# Designing a minibinder for a RidA family protein

A tryptophan, bearing the largest ring system of any amino acid, closes one of the helices of a RidA family protein from Hyphomicrobiales. That protein, or possibly one domain of it, is the target of a 66-residue minibinder built on two helices. The structures here are computed, and every effect on binding is a prediction drawn from them rather than a measurement.

Target sequence: MPRTIIATEAAPATPPSYSQAVKAAGLIFVSGTAPIDPATGQLVKGPVQVQVAQCLRNISAILVAAGSSLEKAASATLIVADEGDFAGANEEWLKWFPDNLPARQGAKMPVRIADMKVSIAMIAEA

Starting binder: SSREFHLRIIGIEKEHAEEALREIKDIIKKHGGNLDEESRKEVEALEASAKRIYKQIEDIIKAMNQ

Here is the predicted structure of the unmutated complex.
């Protein structure tokens, strides 16, 4: 079987249009992950640093379910709603990834969602 | 090392939990304990966030000891 679908209740549910992550080719492809608390299903409100932390917490749960960890992050997409939040997002990011930095790209959100400032997609080694 | 990574995450998460608790105290103090509906919802969200974070820290510590 060339691909494995990853799903865990320890991270937010996704819409029916995509998976939380897919394991393939020695890598784990984690979908754009919102700063939602999986226990409540609610967006964590606050400054962008708080939301980055929740995104990374959710991604960590997905990677662990796939047999990996944030330590194995290879690439990420940092997706912000507003340009003004990029610096704060980067500030929090560097706390979690102070060395062995993954590749990273930036993007603007395709649609505005109330109170959501950031989401993060990631690729990690399996 | 994996241990070093986990200790870093614990430190980051502890600071986030403490910030949430400080914000709760500030909100309650500002209102003299008489919160409106909007402030009450904000406090409840911060409490839930802090509880989740402490549970996650506990789980990380358990994993490190195995």
């Amino acid at each position: 079987m060339p691909r494995t679908i990853i799903a865990t209740e320890a991270a937010p549910a996704t819409p029916p249009s995509y998976s939380q992550a897919v394991k393939a080719a020695g890598l784990i492809f984690v979908s754009g992950t919102a700063p939602i608390d999986p226990a409540t299903g609610q967006l964590v409100k606050g400054p962008v640093q708080v939301q980055v932390a929740q995104c990374l917490r959710n991604i960590s749960a997905i990677l662990v379910a796939a047999g990996s960890s944030l330590e194995k992050a290879a690439s990420a997409t940092l997706i912000v709603a507003d340009e003004g939040d990029f610096a704060g997002a980067n500030e929090e990011w560097l706390k979690w990834f102070p060395d062995n930095l993954p590749a990273r790209q930036g993007a603007k959100m395709p649609v505005r969602i109330a109170d959501m400032k950031v989401s993060i997609a990631m690729i990690a080694e399996a | 090392s994996s241990r070093e990574f986990h200790l870093r995450i614990i430190g980051i998460e502890k600071e986030h939990a403490e910030e949430a608790l400080r914000e709760i105290k500030d909100i309650i103090k500002k209102h003299g304990g008489n919160l409106d509906e909007e402030s009450r919802k904000e406090v409840e969200a911060l409490e839930a966030s802090a509880k989740r974070i402490y549970k996650q820290i506990e789980d990380i510590i358990k994993a490190m000891n195995q």

Each mutant is made from the template, the best design so far, and compared with it. Substitutions always refer to the binder.

## E13H

The predicted consequence of E13H is weakened binding. The substitution replaces an acidic side chain in the first helix with a mostly neutral ring. Neither the starting design nor the mutant settles into a reliable position on the target, so contacts cannot explain the difference. The starting design remains the template.

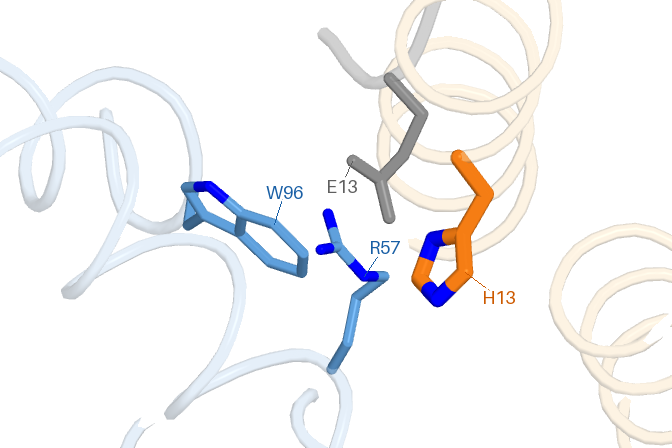
E13H near target R57 and W96, with the old side chain in gray, the new one in orange and target residues in blue. Only one of the repeated predictions is pictured each time, with dashes for its possible hydrogen bonds; only those that persist from model to model count as bonds in the text.

## R8P/E13D

With R8P/E13D present, the binder's hold on the target is expected to loosen. Proline tends to disrupt a helix, and aspartate is shorter and less suited to helices than glutamate. Either could matter, but the models again offer no dependable complex to examine. Both are dropped.

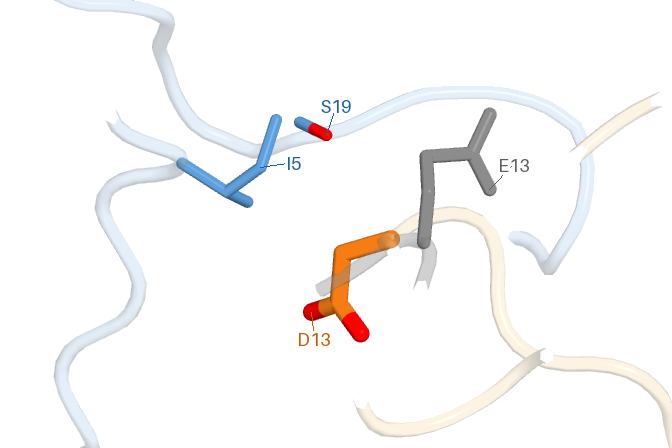
E13D near target I5 and S19, with the old binder laid onto the new pose.

## H6Q

Mutant H6Q shows enhanced binding in the models. The binder now adopts a defined pose, although its new glutamine, in the first helix, makes no lasting contact with the target. The benefit may be indirect, perhaps because glutamine favors a helix more than histidine does. H6Q becomes the template.

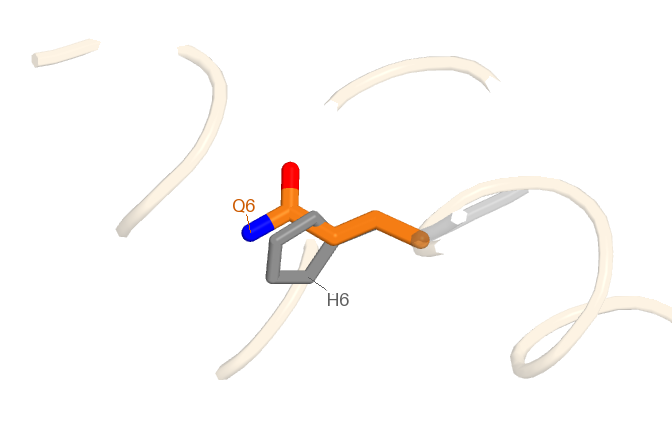
H6Q, with no target residue close enough to be drawn.

## F5H/R8Q/E13R

When F5H/R8Q/E13R is applied, predicted binding weakens sharply. In the template, binder F5 rests on target L70 and E71, and binder R8 on target P98. Binder E13 lies against target W96 and forms a salt bridge with target R57.

The mutant has no reliable pose. An arginine facing target R57 could turn attraction into repulsion, but the more polar ring at 5 and the shorter chain at 8 may also contribute. The template stands.

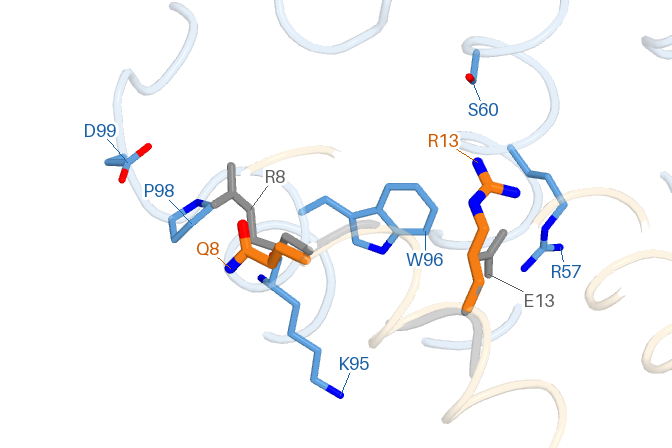
E13R and R8Q near target R57, W96 and P98, with the mutant laid onto the earlier design's pose.

## E13H on the Q6 template

The predicted affinity conferred by E13H trails far behind that of the template. Histidine cannot reproduce glutamate's salt bridge to target R57, and the binder loses its defined position. This template appears to depend on that charge pair, so glutamate stays.

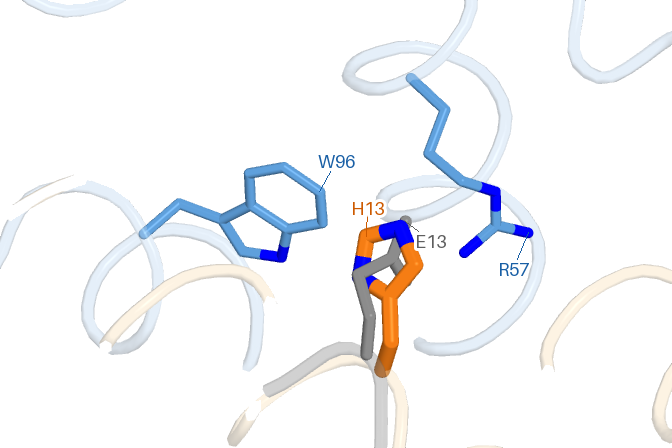
E13H beside target R57 and W96.

## I53V

In a word, the prediction for I53V is worse. Binder I53, in the second helix, leans against target R57, whose side chain offers a hydrocarbon stem as well as a charged tip. Valine is one carbon smaller and may not reach as well, though the mutant's placement is too uncertain to confirm this. Isoleucine is retained.

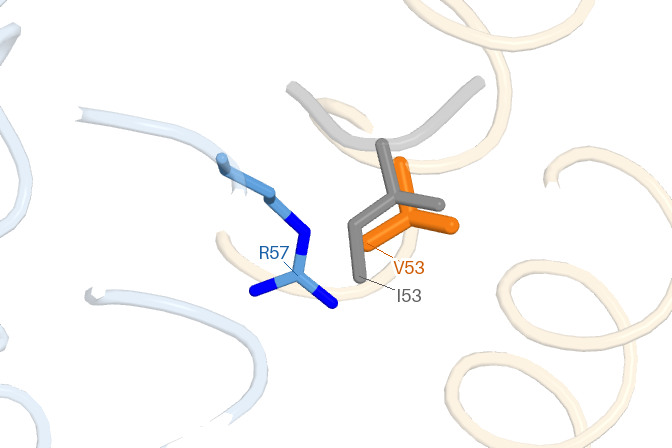
I53V beside target R57.

## I12F

The modeled consequence of I12F is greatly weakened binding. Binder I12 nestles against target K95 and W96 from the first helix. Phenylalanine is also hydrophobic, yet no convincing complex forms. The likely reason is shape, since a broad, rigid ring may not fit where a compact branched chain does. The template is unchanged.

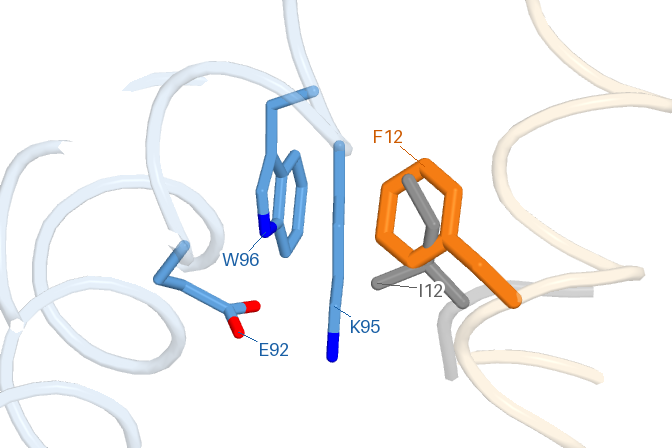
I12F beside target E92, K95 and W96.

## F5W/H16Y

With F5W/H16Y in place, the binder's hold is predicted to loosen markedly. Both substitutions enlarge a ring at the interface. Binder F5 covers target L70 and E71, while binder H16 touches target A53 and hydrogen bonds to target E92. The mutant finds no settled pose. Crowding is plausible, but this pair cannot show which ring is responsible, and it is set aside.

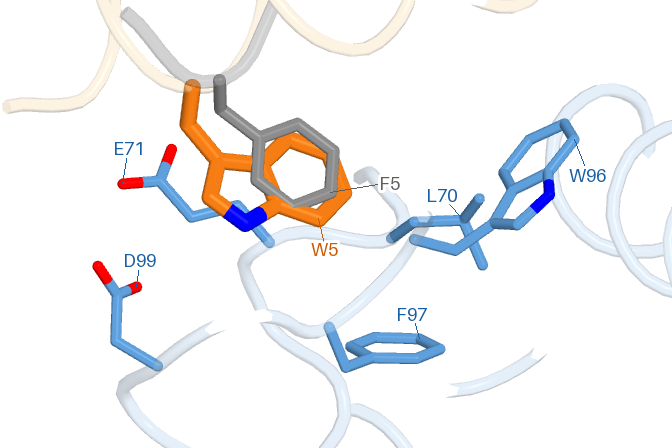
F5W near target L70, E71, W96 and F97.

## R8H/E13R

Mutant R8H/E13R has greatly diminished predicted binding, and its placement becomes uncertain. It gives up the long side chain that lies on target P98 and again puts a positive charge in place of the partner of target R57. Repulsion fits both E13R mutants, but each also changes binder R8, so the cause is not isolated. Neither substitution is kept.

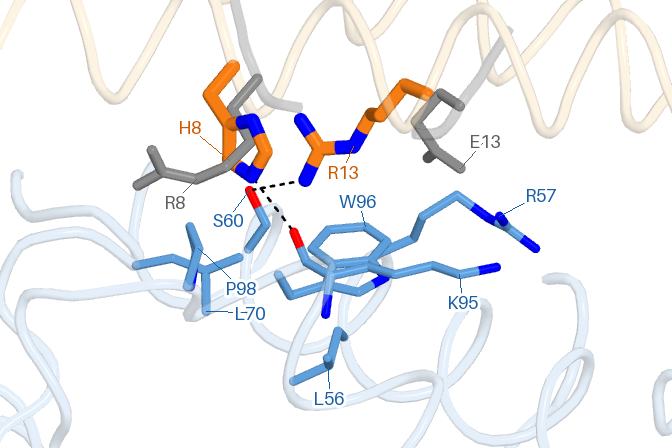
R8H and E13R near target R57, W96 and P98.

## S2V

When S2V is applied, the modeled association weakens considerably. Binder S2, in the loop preceding the first helix, makes a backbone hydrogen bond to target E71. Valine has the same backbone groups, yet the defined pose disappears. Serine often caps the start of a helix, and a branched, nonpolar replacement may disturb the local geometry that the bond needs. Serine stays.

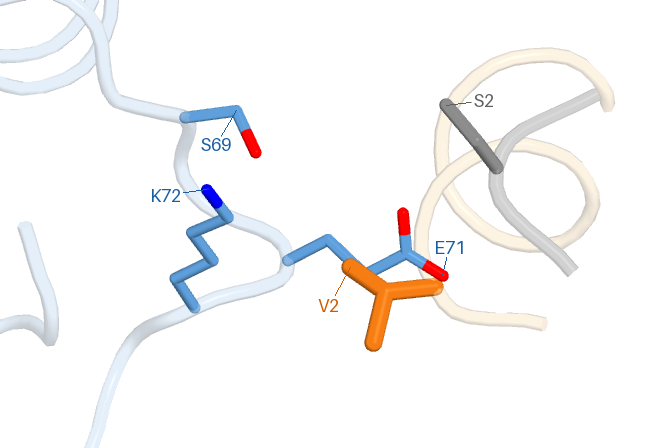
S2V near target S69, E71 and K72, with the mutant laid onto the earlier design's pose.

## K14R/H16Y/K41A

The predicted affinity conferred by K14R/H16Y/K41A exceeds that of the template. Binder positions 14 and 41 make no steady contact before or after. Binder Y16 preserves histidine's contact with target A53 and hydrogen bond to target E92, and its larger ring also lies against target V50 and E92.

Elsewhere, binder F5 reaches target F97, and binder E13 adds packing against target R57. Binder R52 gives up its contact and salt bridge with target D37 and gains a hydrogen bond to the backbone of target A10.

Tyrosine is the likeliest contributor, though it is not tested alone. Its acceptance here casts suspicion on F5W in the earlier pair. All three substitutions enter the template.

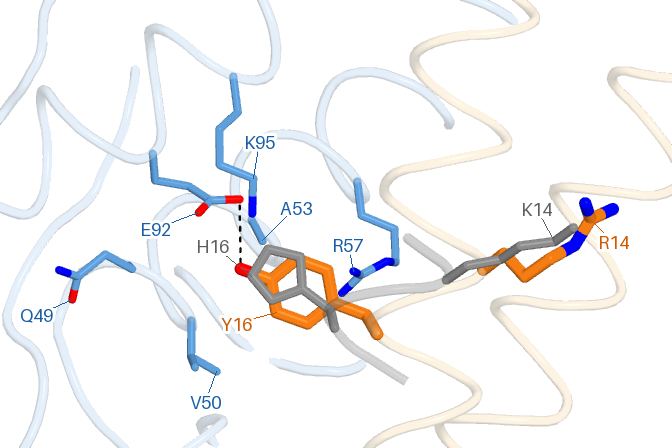
H16Y and K14R, with target V50, A53, R57 and E92 among the residues drawn.

## E13H/R52V

In brief, the prediction for E13H/R52V is far better. Binder H13 still lies against target R57 and W96, without the salt bridge. In the second helix, binder R52 had pressed on target P38 and R57 and hydrogen bonded to target N58 and the backbone of target A10. Valine simply rests on target A39.

The surrounding contacts shift. Binder Q6 now hydrogen bonds to target S69, and binder Q56 moves its hydrogen bond from the backbone of target R57 to that of target A10. Binder Y16 trades its packing on target V50 and E92 for target R57.

E13H alone is unfavorable on both earlier templates, so context evidently matters. Removing an arginine beside target R57 may relieve crowding and repulsion, making a neutralizing glutamate less necessary. The two effects are not separated, and the pair is carried forward together.

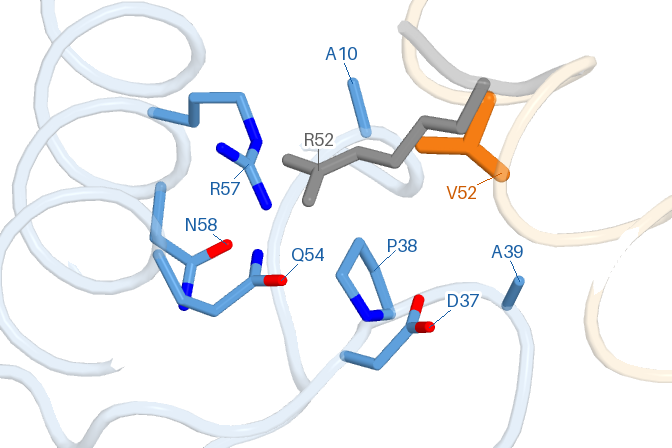
R52V near target A10, P38, A39, R57 and N58.

## A20K/R40Q

The predicted consequence of A20K/R40Q is essentially preserved binding. The binder gains a positive charge in its first helix and loses one in its second. Neither position engages the target in either design, which probably explains the tolerance. With no clear gain, the template stays.

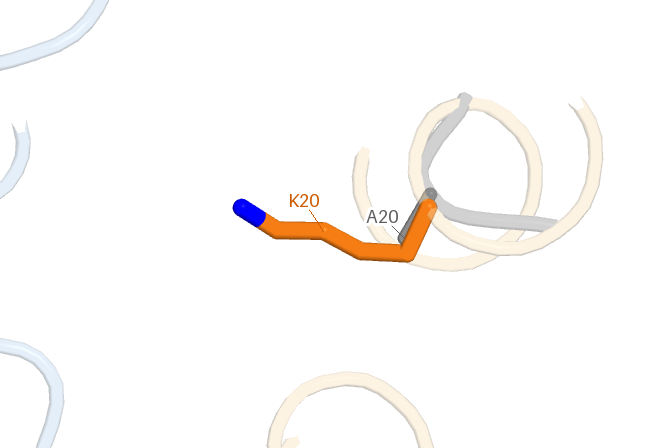
A20K, with no target residue near enough to appear.

## A20K/E58D

With A20K/E58D present, the binder's hold is expected to stay about the same. Binder K20 again finds no partner on the target. Shortening the acid at binder position 58, in the second helix, preserves its charge and leaves it without a steady contact. The pair is not adopted.

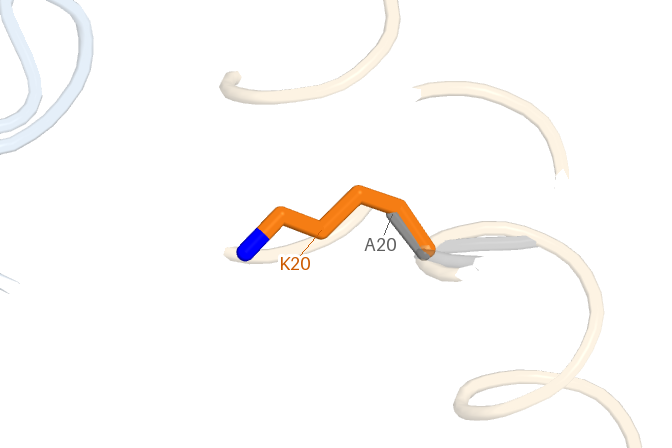
A20K, shown without target residues because none lies close by.

## E15K

Mutant E15K leaves predicted binding about unchanged. Binder E15, in the first helix, has no regular partner, whereas the lysine comes close to the like-charged target K95. Binder Y16 also loses its hydrogen bond to target E92. Both changes look unfavorable, so the contacts do not account for the neutral result. The template keeps its glutamate.

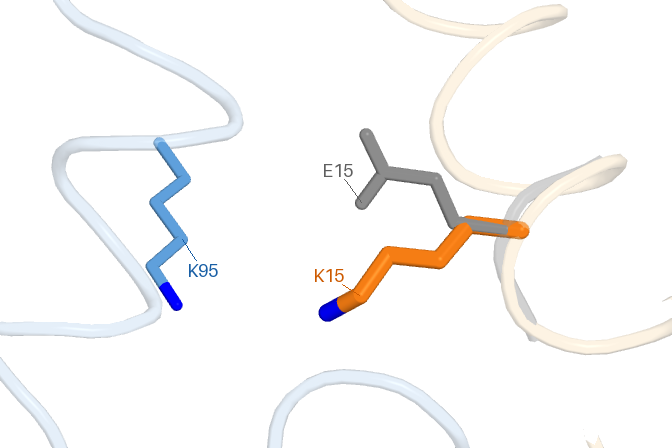
E15K beside target K95.

## H13K/K25R

When H13K/K25R is applied, binding is predicted to weaken greatly. Binder position 25 stays clear of the target. Binder K13 still touches target R57 and gains a hydrogen bond to target S60, but loses histidine's contact with target W96. That loss, together with a positive charge beside R57, probably outweighs the new bond, although H13K is not tested alone. Both substitutions are discarded.

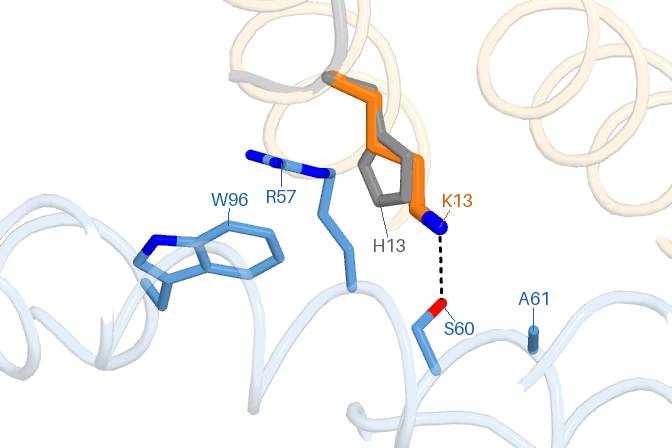
H13K near target R57, S60, A61 and W96.

## R8Q/H13W/Q56V

The predicted affinity conferred by R8Q/H13W/Q56V falls far short of the template's, and no dependable pose remains. Glutamine shortens the binder's reach toward target P98. Tryptophan may be too bulky for the space beside target R57 and W96. Valine cannot supply the side-chain hydrogen bonding of binder Q56, which links to the backbone of target A10 and rests on target A61. Any of these could contribute, and none is kept.

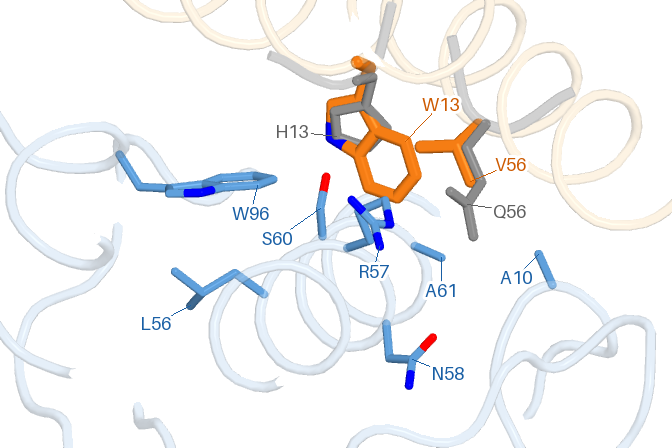
H13W and Q56V near target A10, R57, A61 and W96.

## S39G/Q56N

Put in one word, the prediction for S39G/Q56N is worse. Asparagine keeps the amide on a shorter chain and only grazes target A10, R57 and A61, losing glutamine's hydrogen bond and close fit. Binder I9 gains contact with target L70, apparently without compensating. Position 39 has no steady target contact, but glycine there could destabilize the second helix, so reach may not be the whole explanation. The template stands.

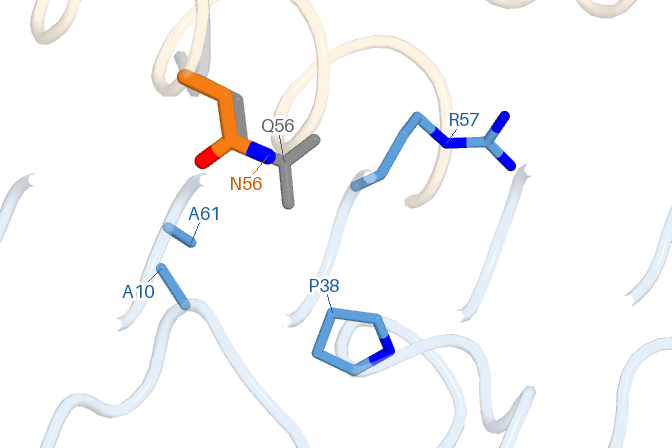
Q56N near target A10, P38, R57 and A61.

## The resulting design

The best design is the E13H/R52V mutant, which carries H6Q/E13H/K14R/H16Y/K41A/R52V relative to the start. Its predicted binding is far better than that of the starting design, and its interface is modeled with confidence.

Final binder: SSREFQLRIIGIHREYAEEALREIKDIIKKHGGNLDEESRAEVEALEASAKVIYKQIEDIIKAMNQ

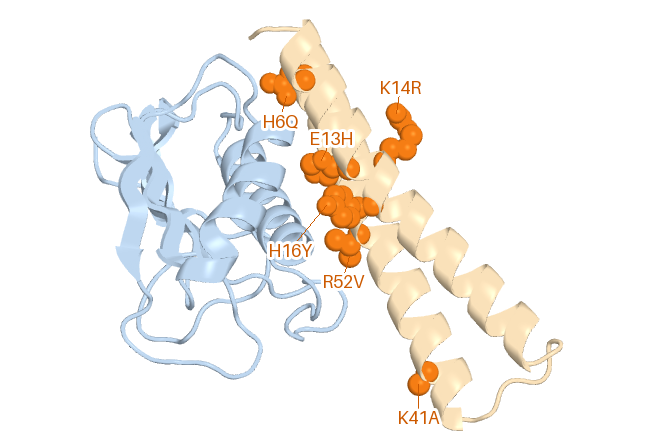
The whole final complex, with the target in pale blue, the binder in pale orange and side chains that differ from the start as orange spheres.

## What this target wants

The predictions favor a binder that covers target W96 and R57 with closely fitted side chains. Binder I9, I12 and H13 surround the tryptophan, while binder H13, Y16 and I53 lie against the arginine. Isoleucine is preferred to phenylalanine at 12 and to valine at 53. Tyrosine suits position 16, where it also meets target A53 and E92.

Position 13 depends on its setting. Glutamate is favored on the early templates, while histidine does well in the design that also has Y16 and the small, nonpolar V52. Every mutant with arginine, lysine, tryptophan or aspartate at 13 is predicted to bind less well, though each carries other substitutions.

Near the binder's N-terminus, the models favor S2 beside target E71, F5 on target L70, E71 and F97, Q6 by target S69, and R8 over target P98. In the second helix, binder Q56 has the length to reach the backbone of target A10. Binder S49 hydrogen bonds to target D37, but is never varied.

Binder positions 15, 20, 40 and 58 appear tolerant of the changes tried. The predictions argue against extra bulk at 5, 12 and 13, shorter side chains at 53 and 56, and positive charge facing target R57.